# Nanobody mutations at an acidic surface of a DUF1540 protein

A surface of loops and short helices, dotted with carboxylates and exposed backbone, poses a chemical problem: a binder must replace the water around these polar groups with partners of its own. The target here is a DUF1540 domain-containing protein from Bacillota, possibly a single domain of it, and the binder is a nanobody. Every structure and binding outcome below comes from computation rather than experiment.

Target sequence: MAELTCSVNTCASHNGGYCCRNSIKIDGHSAVMKDQTFCGSFQQKTGGAVNAACGSTPNPHMEIRCSASHCAHNQGGHCSAENVTVSGGSVTEMTETICDSFEAR

Starting nanobody: QVQLVESGGGLVQPGGSLRLSCAASGFTFSDYGMNWYRQVPGQGLEWVTSIFTKGRTRYADSVKGRFTVSRDNPKSTVSLQMNSLKPEDTGVYYCMARDAYNGDDFHWGQGTQVTVSS

This is the structural model for those sequences.
């Protein structure tokens, strides 16, 4: 389990700098730099629908699956970091998101 | 099949300008985010800028305000206008295409040399 903070405020699961999902996946199998990573669980908010399970108490501790095999924190497809930051801000595509905690081996 | 061909590199004095171009073929260009990277002597590979499928741009802090990325989807090209060039901008500049629907699908060009020297 890791503490996740996330600045992607256009994601349906985003609440107050945290993610309301119980788990996420970081993708970027070929990534050798952090800008080549992305949150594969990103879903853009639409005008009508938001994640109703995203209450006033976000889940800061979650399972982080990761396909970025060149990251020093990736252990068997899971993130071993204690703290993970996902960034991007007001993006519309999942590949605009970045795992800021990526460290090349 | 997939090809990315960079052009426009050369030798320029500090304070000068260059415009790089990357011609793409073999894929649906409008579905790909386009990126510029550079290999700087002694510092390794560095991300320079990205332009996403809908035209949003991002720049490394070291080039922000001096470089401008643009794309021309009908011509399947991406361009990098480099102004106020500095010696530290010297390197081999690579174009990279990344599928917006499959972010693990990367394609790299062969690079074009930019040299900024007095």
């Amino acid at each position: 389990m890791a503490e996740l903070t996330c600045s992607v405020n256009t994601c349906a699961s985003h609440n107050g700098g945290y993610c309301c999902r119980n788990s996420i996946k970081i993708d970027g199998h070929s990534a050798v730099m952090k800008d080549q990573t992305f949150c594969g669980s990103f879903q853009q908010k639409t005008g009508g629908a938001v994640n109703a399970a995203c209450g006033s108490t976000p889940n800061p501790h979650m399972e982080i699956r990761c396909s970025a095999s060149h990251c020093a924190h990736n252990q068997g497809g899971h993130c071993s970091a204690e703290n993970v930051t996902v960034s991007g801000g007001s993006v519309t595509e999942m590949t605009e998101t970045i795992c800021d905690s990526f460290e090349a081996r | 099949q997939v090809q990315l061909v960079e052009s426009g590199g050369g030798l320029v004095q500090p304070g000068g300008s260059l415009r790089l171009s990357c011609a793409a073929s073999g894929f649906t260009f409008s579905d790909y985010g386009m990126n510029w990277y550079r290999q700087v002597p002694g510092q390794g590979l560095e991300w320079v800028t990205s332009i996403f499928t809908k035209g949003r741009t991002r720049y490394a802090d070291s080039v922000k305000g001096r470089f401008t990325v643009s794309r021309d989807n009908p011509k399947s090209t991406v361009s990098l206008q480099m102004n106020s060039l500095k010696p530290e901008d010297t390197g081999v500049y690579y174009c990279m295409a990344r599928d917006a629907y499959n972010g693990d699908d990367f394609h790299w060009g062969q690079g074009t040399q930019v040299t900024v020297s007095s």

Numbering is sequential along each chain rather than by an antibody scheme. Each design mutates the current lead, initially the starting nanobody, and mutations always refer to the binder.

## Design 1: R98→N

Binder R98, in CDR3, hydrogen-bonds to the backbone of target D35 and Q36 and rests against target Q36 and T95. In silico, R98→N should sharply lower affinity, and it is set aside. No reliable pose emerges. Asparagine is polar but probably too short to reach the same backbone.

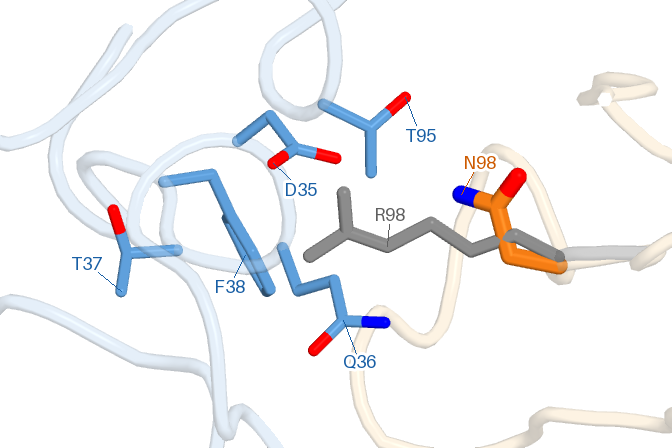
R98→N is overlaid on the earlier pose near target D35, Q36 and T95, with the old side chain gray, the new one orange and target residues blue. Here and below, any dashes link polar atoms that lie close in one sampled model; the text goes by what most predictions agree on, which may be fewer bonds.

## Design 2: R98→W

The same arginine, with its bonds to the target backbone, becomes tryptophan. Predicted binding with R98→W falls steeply, so the lead is unchanged. The variant cannot be placed with confidence, perhaps because a broad, rigid ring cannot follow the path of a flexible chain.

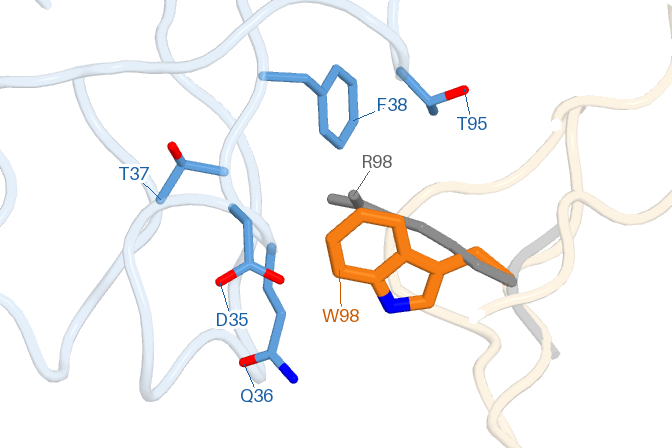
R98→W is overlaid on the earlier pose near target D35, Q36 and T95.

## Design 3: D104→E + F106→L

In CDR3, binder D104 lies against target G28 and H29 and bonds to their backbone, close to the like charge of target D27. Binder F106 leans on target S30 and Q36. In the D104→E + F106→L variant, modelled recognition of the target is better, and it becomes the current lead.

E104 keeps the aspartate's contacts, L106 only grazes target S30, and binder R98 gains a hydrogen bond to the backbone of target T95. The loop may settle more comfortably, but neither mutation can be credited individually.

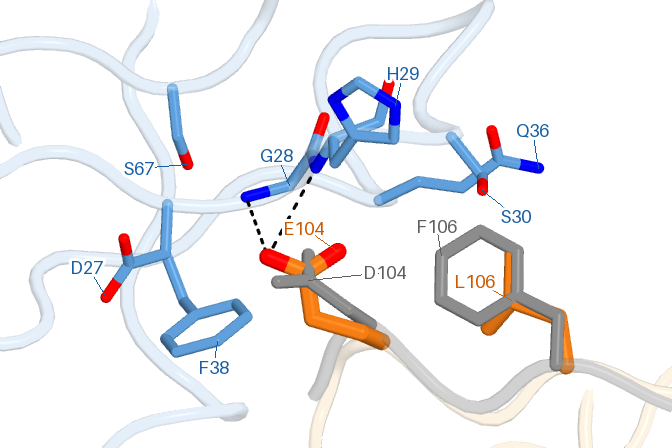
D104→E + F106→L is shown with target D27, G28, H29, S30 and Q36.

## Design 4: R98→F + G103→D

Binder R98 now bonds to the backbone of target D35, Q36 and T95, while G103, also in CDR3, skims target F38 and T95. Compared with the current lead, R98→F + G103→D is predicted to reduce affinity greatly, and the pair is dropped. There is no dependable pose, and this design alone cannot apportion the loss.

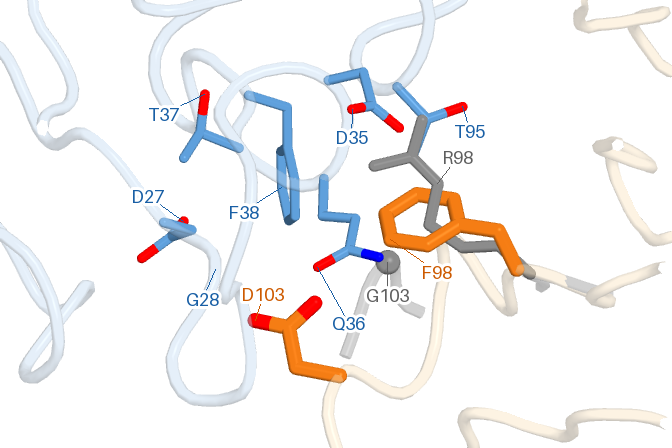
R98→F + G103→D is overlaid on the earlier pose near target D27, D35, Q36, F38 and T95.

## Design 5: R98→F

Here phenylalanine replaces the backbone-bonding arginine with no accompanying mutation. R98→F is expected to weaken the complex severely and is not kept. Again no trustworthy pose appears, so this mutation is sufficient to account for design 4. The likely reason is that a phenyl ring offers the target's carbonyls no hydrogen-bond donor.

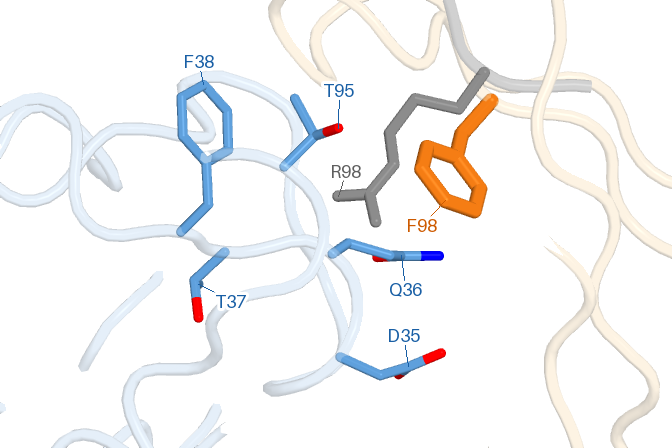
R98→F is shown with target D35, Q36 and T95.

## Design 6: D105→A

Binder D105, in CDR3, has no persistent contact with the target. The D105→A variant's computed affinity seems about the same as that of the current lead, which retains D105. Alanine makes no lasting contact either, suggesting that this side chain contributes little in the present loop arrangement.

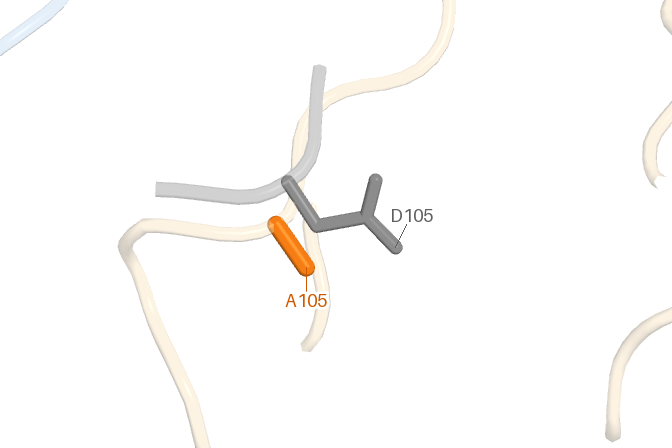
D105→A is shown with no target residue close enough to draw.

## Design 7: F52→W

Binder F52, in CDR2, lies against target E96. In silico, F52→W should lower affinity, and phenylalanine stays. Tryptophan touches both target E93 and E96, and binder E104 gains a hydrogen bond to target S67. These added contacts do not explain the decline, although the larger ring may fit awkwardly.

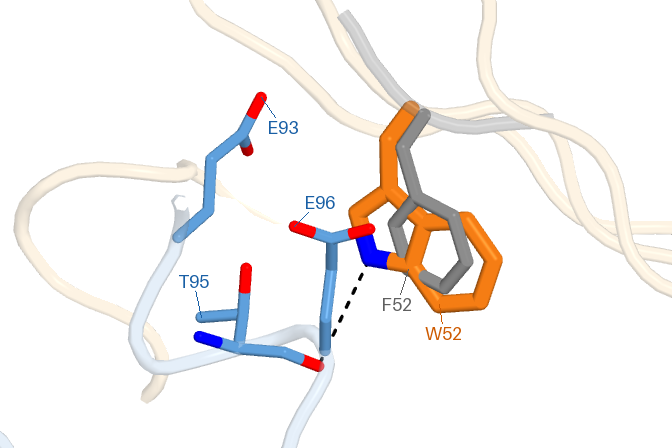
F52→W is shown with target E93, T95 and E96.

## Design 8: G103→D

Binder G103, which only brushes target F38 and T95, becomes aspartate, this time with R98 in place. Predicted binding goes up with G103→D, and the variant becomes the current lead.

D103 nestles against target D27, G28, H29 and F38, bonding to the backbone of G28 and H29 and to the H29 side chain. Binder D105 gains hydrogen bonds to target H29 and S30, and the backbone of binder T53 gains one to target E93. Binder E104 leaves target G28 and the vicinity of D27. Position 103 thus appears to take over as the anchor on this loop, with bonds that presumably outweigh repulsion from target D27.

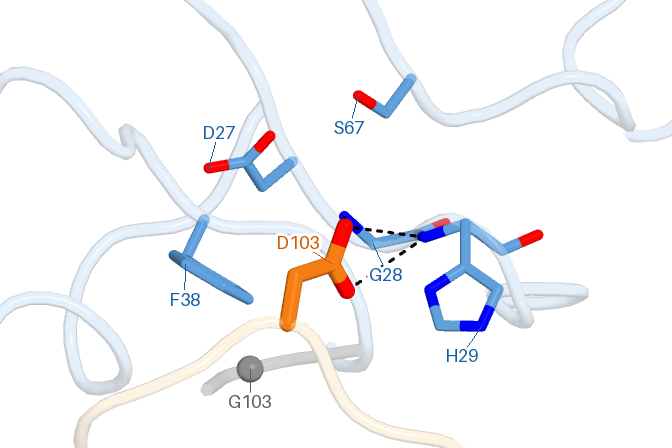
G103→D is shown with target D27, G28, H29, F38 and S67, with the old binder overlaid on the new pose.

## Design 9: L106→I

In the current lead, binder L106 sits against target S30 and Q36. In the L106→I variant, modelled recognition is far poorer, so leucine remains. No credible pose is found. Since both phenylalanine and leucine are accommodated here, isoleucine's branch next to the backbone may disturb the loop.

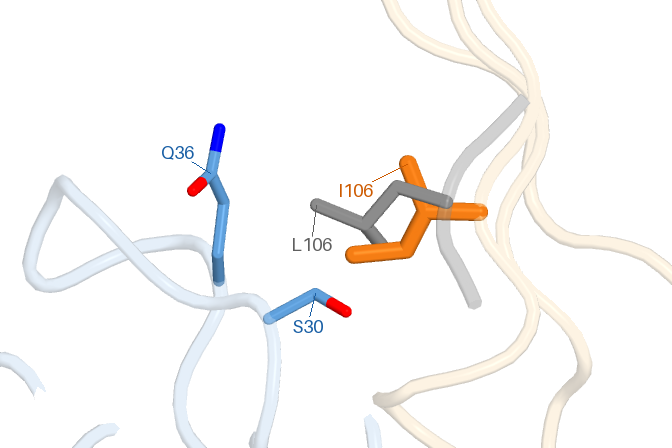
L106→I is overlaid on the earlier pose near target S30 and Q36.

## Design 10: E104→G

Binder E104 now makes only glancing contact with target H29. Compared with the current lead, E104→G is predicted to enhance affinity, and it is carried forward.

Glycine likewise grazes target H29. Binder D103 gains a hydrogen bond to target S67, and binder R98 settles against target Q36. Two bonds disappear, from binder R98 to the target D35 backbone and from binder D105 to target S30. Shedding a largely idle charge and freeing the backbone may help D103 seat itself.

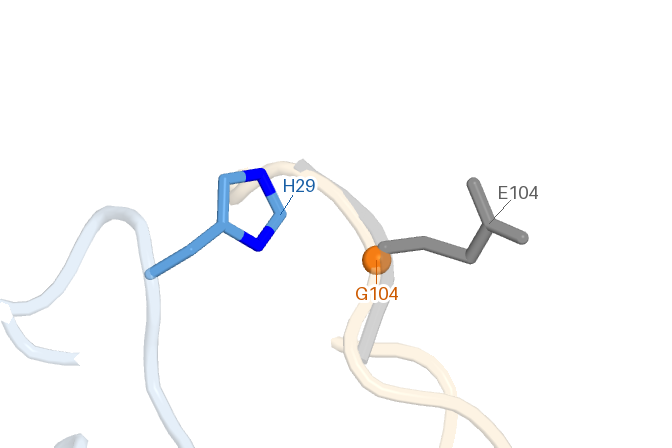
E104→G is shown with target H29.

## Design 11: F52→L

The binder phenylalanine resting on target E96 becomes leucine. F52→L is expected to weaken the complex substantially and is discarded. Leucine still touches target E96, so the contacts leave the loss unexplained. Taken with the tryptophan result, it suggests a preference for a flat ring of moderate size.

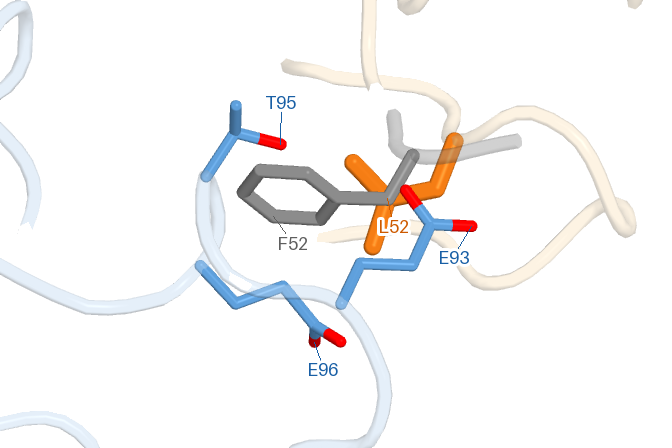
F52→L is shown with target E93, T95 and E96.

## Design 12: G104→P

Binder G104 just reaches target H29. The G104→P variant's computed affinity appears lower than that of the current lead, and glycine is retained. Proline lies against target F38, and binder R98 recovers its bond to the target D35 backbone. A constrained backbone next to D103 may cost more than these contacts return.

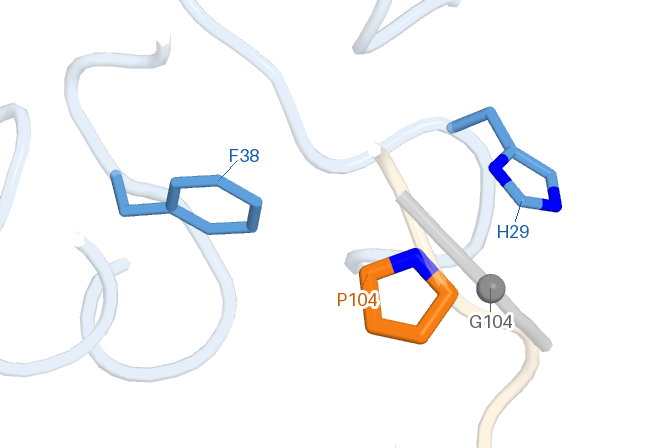
G104→P is shown with target H29 and F38.

## Design 13: R56→K

Binder R56, in CDR2, forms a salt bridge with target E96 and bonds to the backbone of target S90. In silico, R56→K should leave affinity essentially unaltered, and the lead keeps arginine. Lysine makes both interactions, suggesting that either long, positive side chain serves.

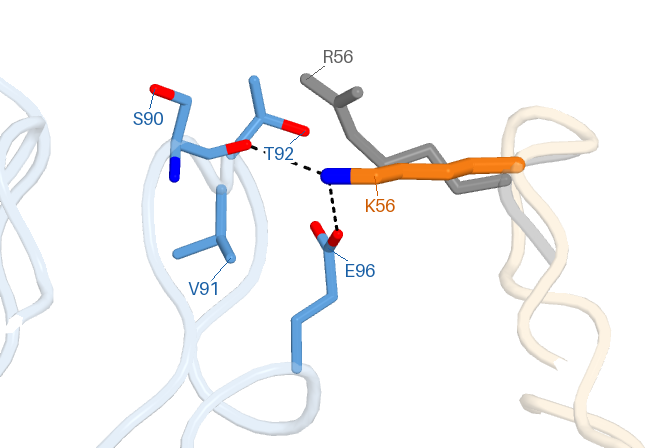
R56→K is shown with target S90 and E96.

## Design 14: A100→Y

Binder A100, in CDR3, lightly touches target E93, M94 and T95. Predicted binding drops steeply with A100→Y, which is not adopted. No convincing pose results. If alanine already approaches these residues, there is probably too little room for a phenol ring.

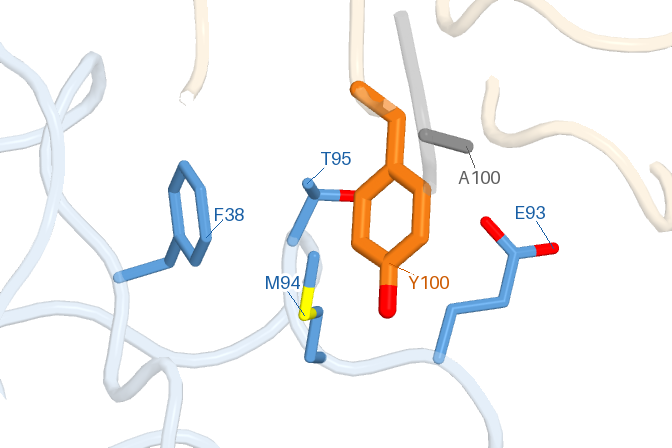
A100→Y is overlaid on the earlier pose near target F38, E93, M94 and T95.

## Design 15: R98→Q

Binder R98 currently lies against target Q36 and T95 and bonds to the backbone of both. In the R98→Q variant, modelled recognition is roughly intact, and the current lead stands.

Glutamine keeps the bond to the target Q36 backbone. Binder M96 gains contact with target Q36, while binder framework residue Y37 loses its hold on target D35. A sufficiently long, flexible donor may therefore matter more than positive charge. However, asparagine and the aromatics were tried on earlier leads, so the newer D103 anchor may also cushion this mutation.

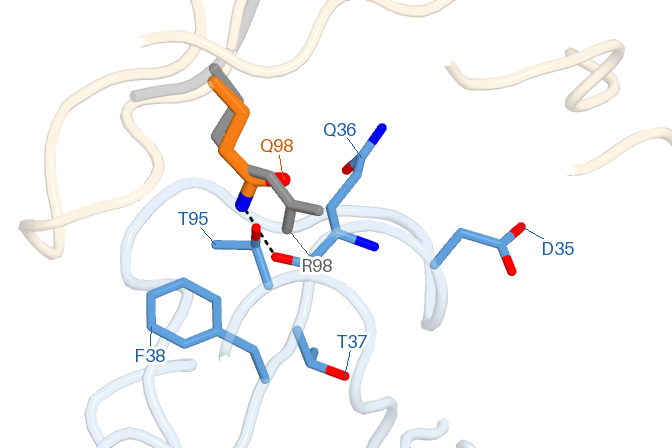
R98→Q is shown with target D35, Q36 and T95.

## Design 16: K54→W

Binder K54, in CDR2, hydrogen-bonds through its backbone to target E93. Compared with the current lead, K54→W is predicted to reduce affinity greatly, and lysine stays. The nanobody adopts a different pose, with W54 against target H78, C79 and S80. Tryptophan could in principle make the same backbone bond, so its bulk or the loss of positive charge near an acidic patch may be responsible.

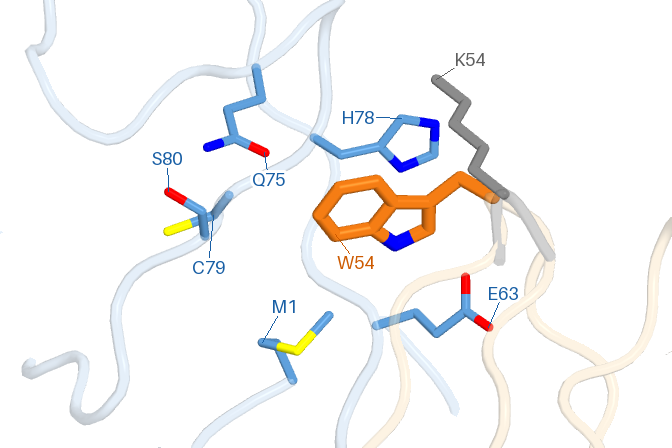
K54→W is shown with target H78, C79 and S80, with the old binder overlaid on the new pose.

## Design 17: R58→Y

Binder R58, in CDR2, bonds to the backbone of target G88 and E96 and lies against E96. R58→Y is expected to weaken the complex severely and is left out. The pose becomes unreliable, plausibly because a single hydroxyl cannot bridge backbone groups as arginine's guanidinium does.

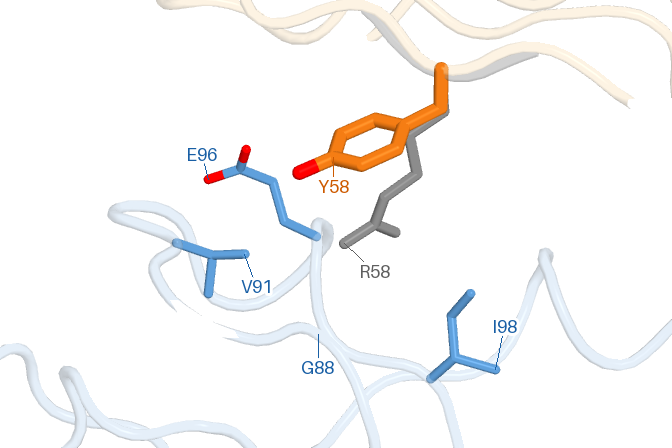
R58→Y is overlaid on the earlier pose near target G88, V91, E96 and I98.

## The final design and what the target favors

Design 10 is the best overall, carrying G103→D + D104→G + F106→L relative to the start. Its interface is modelled with confidence, and its predicted binding is far better than that of the starting nanobody.

Final nanobody: QVQLVESGGGLVQPGGSLRLSCAASGFTFSDYGMNWYRQVPGQGLEWVTSIFTKGRTRYADSVKGRFTVSRDNPKSTVSLQMNSLKPEDTGVYYCMARDAYNDGDLHWGQGTQVTVSS

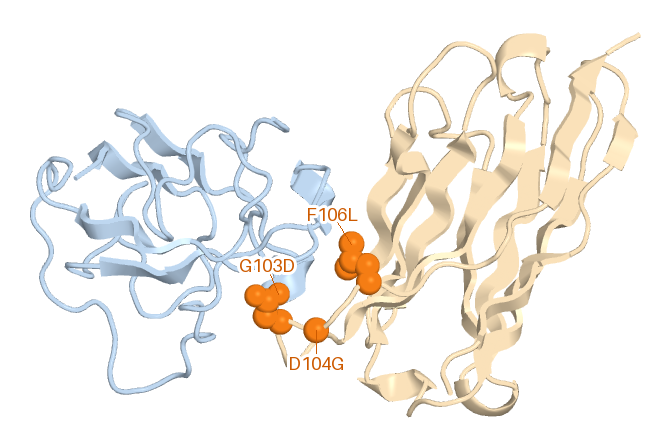
The whole final complex is shown with the target pale blue, the binder pale orange and side chains that differ from the start as orange spheres.

In CDR3, the predictions favor aspartate at binder position 103, bonding to target G28, H29 and S67, with a flexible glycine at 104. Position 98 calls for a long donor, arginine or glutamine, directed at the target Q36 backbone. Position 100 is best left small, and leucine suits 106.

In CDR2, they favor phenylalanine at 52, arginine or lysine at 56 and arginine at 58, all gathered around target E96, with binder T53 and K54 bonding to target E93. Binder framework residues Y37, L45 and W47 together cover target M33, D35 and Q36, although none is mutated here.

The predictions argue against added aromatic bulk at binder positions 52, 54, 58, 98 and 100, and against leucine at 52, asparagine at 98, proline at 104 and isoleucine at 106. On this surface, well-placed hydrogen bonds to the target backbone appear more valuable than larger side chains.